Q: Which surface of ribose-5-phosphate isomerase does this minibinder cover?

A: Its two helices lie across a mostly helical patch, with a hydrophobic centre and a charged rim. Every structure and outcome here is computed; nothing is measured.

Q: Take this as the target: MIYIGSDHGGFELKEKIKKILLSWGEKFEDVGNTVLDSSDDYPQYAISVAQETSRDERSGKKFPYPWKDRSKGIILCRSAGGVVVASNKVKGARAVACYDPKQALHARLHNDANVMALSGDWLKDSEIEAILTAYLKTEFSGDQRHIRRLKQIEEYEKK

And this as the starting binder: GESEEEEERRRRVMRQIIRMIFSTIDQIREVLKRDGGGSEESREDLQDYIEMLNALIKLLAEYL

Where do they meet?

A: The binder's first helix runs past the target's P101, K102 and S126 to T133. Its second crosses L105 and L109, between R145 and K137. Residues numbered above 100 are the target's; the rest are the binder's unless stated otherwise.

Q: What does D48W/E51V do to binding?

A: Predicted binding suffers. In the second helix, both original acids form salt bridges with R145, and E51 hydrogen-bonds to H146. The mutant has no reliable docking, perhaps because hydrophobic side chains cannot replace those interactions.

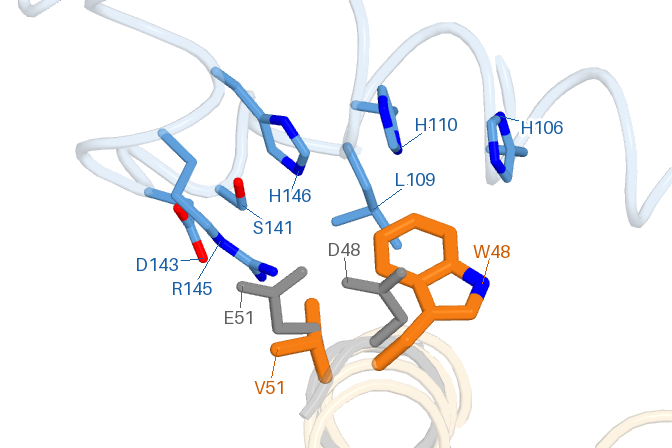
D48W/E51V near the target's R145 and H146, with old side chains gray, new ones orange and target residues blue. These views use one predicted model apiece and draw its polar contacts as dashes; only those that persist from model to model count as bonds in the text.

Q: Is E51D/L59I an upgrade on the starting design?

A: Yes, a predicted upgrade, and it becomes the current lead. The shorter D51 gives up R145 and H146 while staying near the like-charged D143, and I59 rests against K137 as leucine did. Elsewhere, E44 settles against R145 and M52 reaches L109, while Q47 loses its contacts. Closer central packing may outweigh the losses.

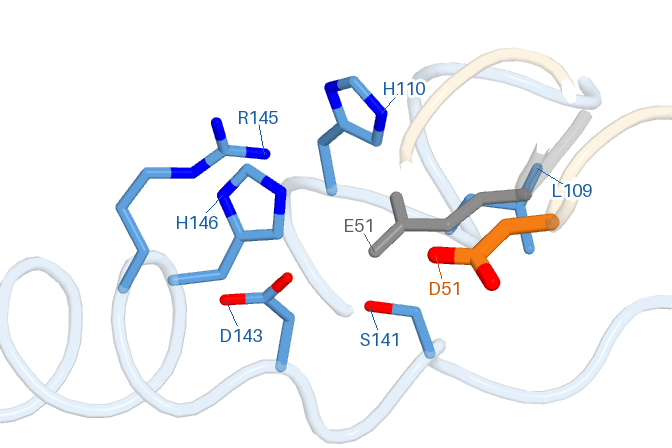
E51D beside the target's D143, R145 and H146.

Q: Would Q27D/E44Y/D48L outcompete the current lead?

A: No, it is expected to lose. D27 turns a hydrogen bond with K102 into a salt bridge, but Y44 and L48 both surrender salt bridges to R145, offering only packing. R9 also loses E129. Leaving R145 without those acids is a plausible cost.

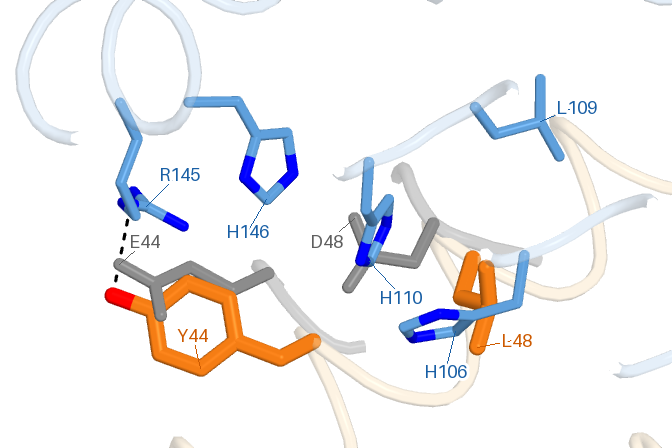
D48L/E44Y with the target's H106, H110 and R145.

Q: How does E44F/D51I/M52H affect binding?

A: Unfavourably, in the prediction. F44 lies against R145 without the salt bridge, and I51 trades proximity to D143 for contact with L109. H52 hydrogen-bonds to H110 but loses K102. A polar ring may suit the leucine patch less than flexible methionine does.

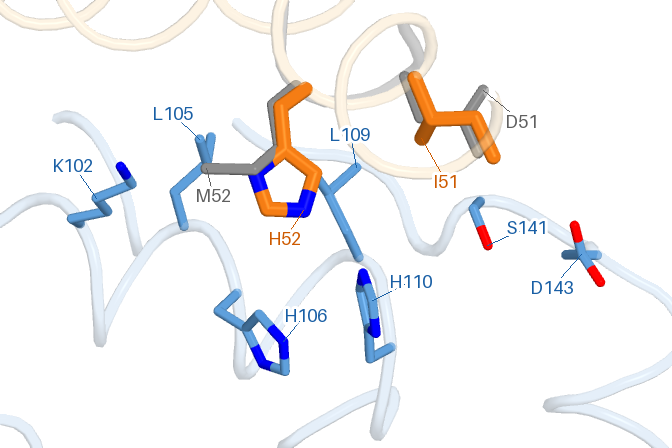
M52H/D51I around the target's L105, L109 and H110.

Q: Does R9K/Q47L/A55K improve on the current lead?

A: No, it is a large predicted downgrade, with no dependable binding arrangement. In the lead, R9 pairs with E129, Q47 only grazes D143, and A55 sits against L109. A long, charged lysine at that hydrophobic spot is one suspect.

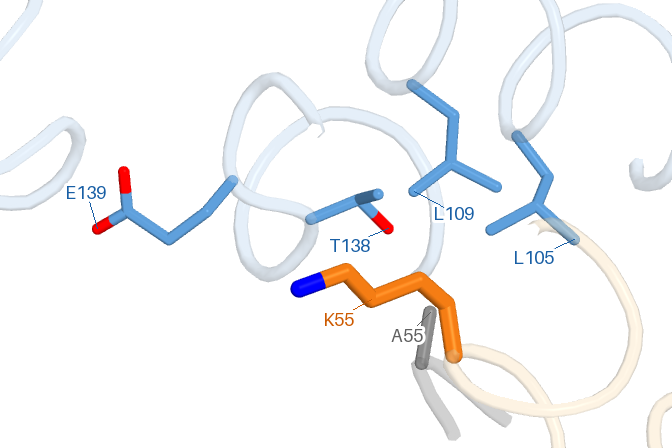
A55K near the target's L105, L109 and T138.

Q: Would R12L/Q16W beat the current lead?

A: No, it is predicted to lose. In the first helix, R12 bridges to E129 and Q16 hydrogen-bonds to the S126 backbone. L12 makes no lasting contact, while W16 lies on P101 and A130 without that bond. This edge seems to prefer polar partners.

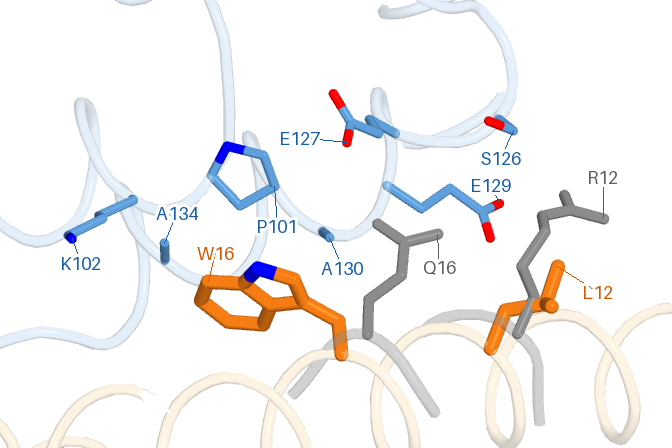
Q16W/R12L with the target's P101, S126, E129 and A130.

Q: What is the effect of D51N/I59A?

A: Computed binding suffers badly, and the docking becomes uncertain. Asparagine removes a negative charge near D143, which ought to help, but alanine removes most of the side chain resting on K137. That lost packing may dominate.

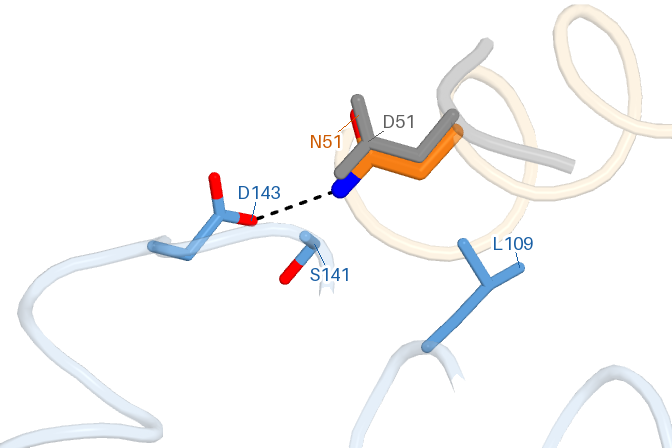
D51N near the target's L109, S141 and D143.

Q: Is R12N/I59L/E62L an upgrade?

A: Yes, by prediction, and all three changes carry forward. N12 exchanges the E129 salt bridge for a hydrogen bond to the S126 backbone. The restored L59 touches A134 as well as K137, and L62 replaces a salt bridge to K137 with packing. Lysine's hydrocarbon stem can plausibly support both leucines.

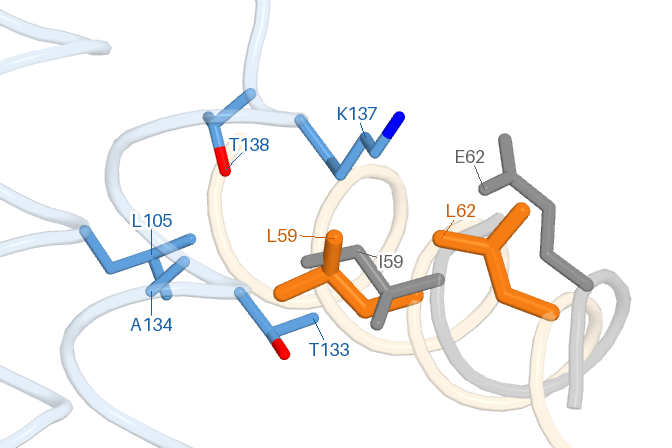
I59L/E62L beside the target's A134 and K137.

Q: Would N12A/V13A/L56V outcompete the current lead?

A: No, it is expected to lose heavily. All three side chains shrink, putting at risk N12's bond to S126, V13's packing on E129 and A130, and L56's contact with L105. No convincing complex emerges, so the losses cannot be separated.

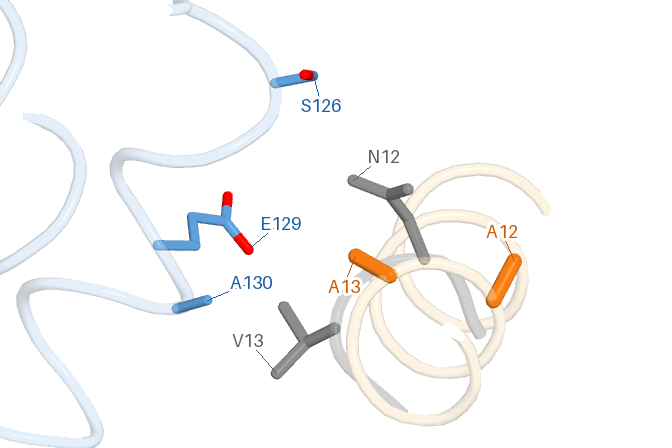
V13A/N12A, laid onto the earlier design's pose, near the target's S126, E129 and A130.

Q: How does binding respond to T24Y/M52D?

A: It is predicted to weaken. Y24 leans on K102, which threonine only brushes. But where M52 spans K102, L105, H106 and L109, aspartate keeps just L109 and adds a hydrogen bond to H110. A short, charged group probably covers this patch poorly.

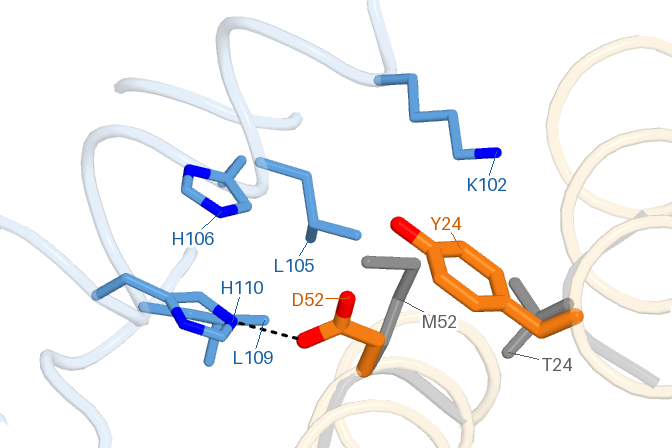
M52D/T24Y with the target's K102, L105, L109 and H110.

Q: Is D51R/A55V a step up?

A: No, a large step down in the prediction. R51 turns the like-charge pairing with D143 into a salt bridge and touches S141, which looks attractive. However, V55 meets L105 and T138 instead of L109, and M52 loses K102. Extra bulk at 55 may unseat the helix.

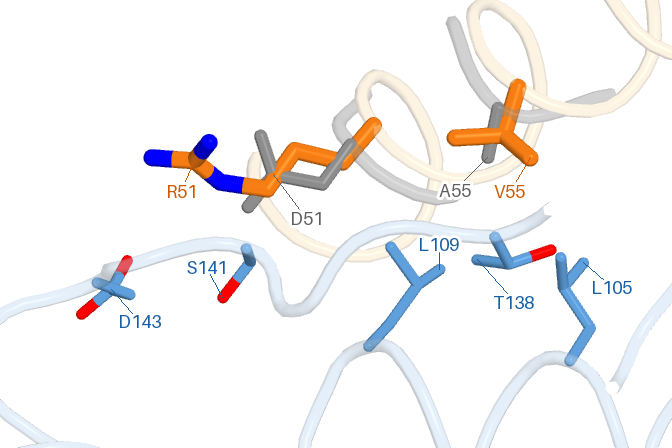
A55V/D51R near the target's L109, T138 and D143.

Q: Would E6Q/L56S/Y63F win against the current lead?

A: Yes, it is expected to, and it takes over. Position 6 has no stable target contact either way. S56 nearly lets go of L105, which A55 now touches. F63 stays against T133 without tyrosine's hydrogen bond, and Q16 loses its bond to S126. These contacts don't explain the gain.

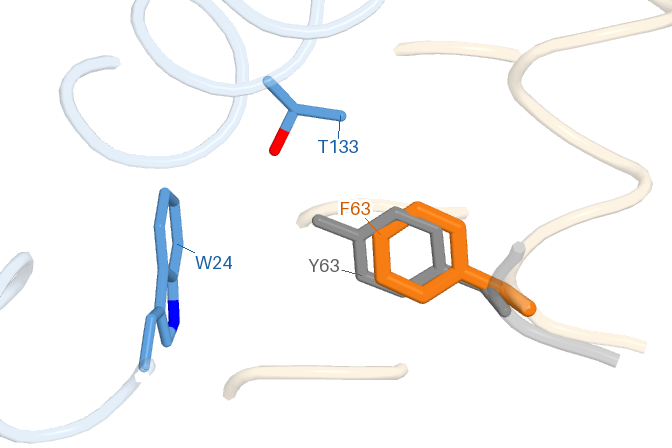
Y63F beside the target's W24 and T133.

Q: What does Q16N/Q27D/E40K do?

A: Predicted binding improves, giving a new lead. N16 keeps A130 and recovers the S126 backbone bond, while D27 replaces a hydrogen bond to K102 with a salt bridge. Position 40 stays clear of the target, and R9 gains a hydrogen bond to the target's S23. Better polar pairing may be responsible, though Q27D also appears in an earlier losing mutant.

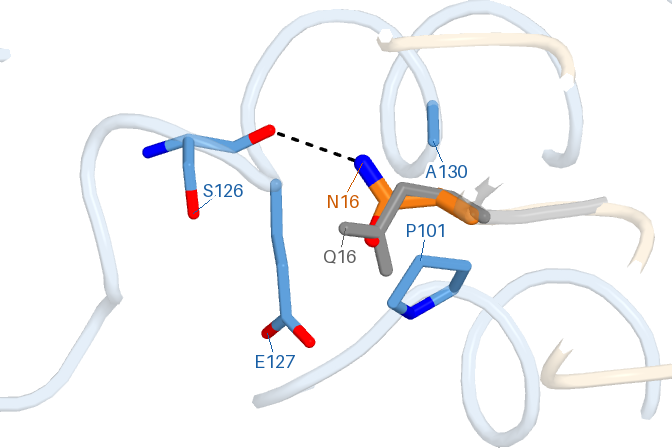
Q16N among the target's P101, S126, E127 and A130.

Q: Is T24I/E44N an upgrade?

A: Yes, a computed upgrade, and both changes stay. I24 skims K102 and L105, where threonine skims only K102. N44 remains against R145 without a salt bridge, so that bridge appears dispensable with D48 present. The contacts offer no clear reason for the improvement.

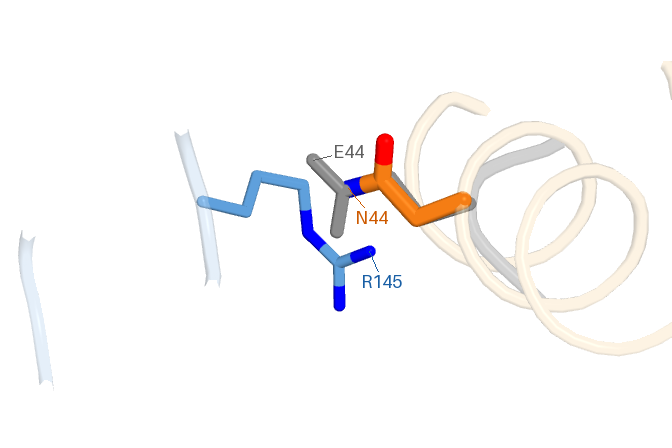
E44N next to the target's R145.

Q: Would D48N/M52Y/L59A outcompete the current lead?

A: No, it is predicted to lose by a wide margin. Y52 keeps methionine's contacts and adds a hydrogen bond to H106. But N48 reduces the R145 salt bridge to a hydrogen bond and loses H146, while A59 leaves A134 and K137. Loosening both ends of this helix's contact surface probably matters most.

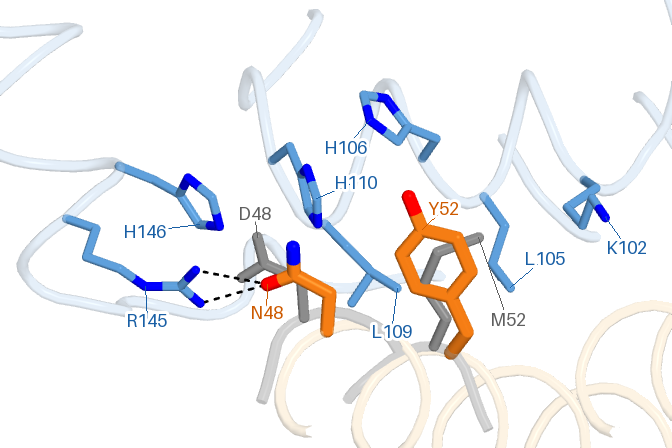
M52Y/D48N with the target's H106, H110, R145 and H146.

Q: What effect does S23E/A55L/L59V have?

A: Modelled binding suffers greatly. The binder's S23 hydrogen-bonds to K102, whereas E23 hardly reaches it despite the opposite charge. L55 keeps L109 and extends to T138, and V59 only grazes T133, K137 and T138. More bulk at 55 and less at 59 may spoil the fit.

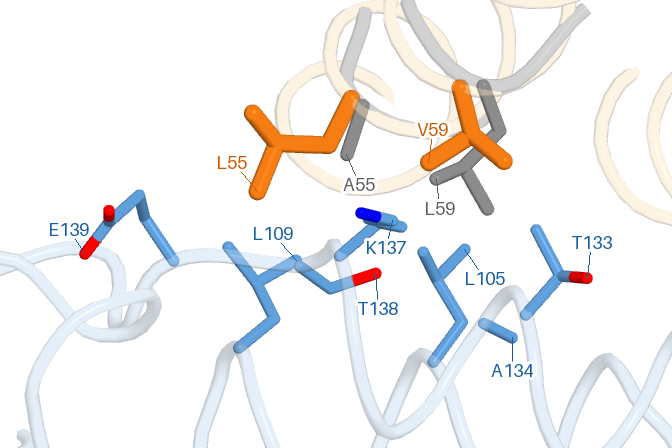
A55L/L59V near the target's L109, K137 and T138.

Q: Which design comes out best overall?

A: The lead reached with T24I/E44N. It has a confidently modelled interface and is predicted to bind far better than the start.

Its sequence is: GESEEQEERRRNVMRNIIRMIFSIIDDIREVLKRDGGGSKESRNDLQDYIDMLNASIKLLALFL

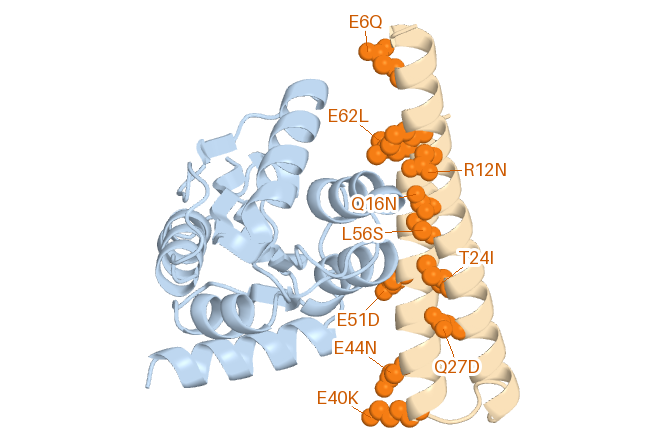
The final complex, with the target pale blue, the binder pale orange and side chains that differ from the start as orange spheres.

Q: What does this target want from a binder?

A: Changes always come in groups here, so individual preferences are inferences. On the second helix, the predictions favor an acid at 48 for R145, methionine at 52 across L105, L109 and their neighbours, and alanine at 55. They also favor leucine or isoleucine at 59 against K137, with L62 alongside and F63 on T133.

On the first helix, they favor R9 and V13 against E129, short amides at 12 and 16 for the S126 backbone, M20 over P101, and the binder's S23 and D27 for K102.

They disfavor enlarging 55, shrinking 59, removing the charge at 48, replacing M52 and putting aromatics at 44. D51 is tolerated near D143, and an added salt bridge does not by itself ensure better predicted binding.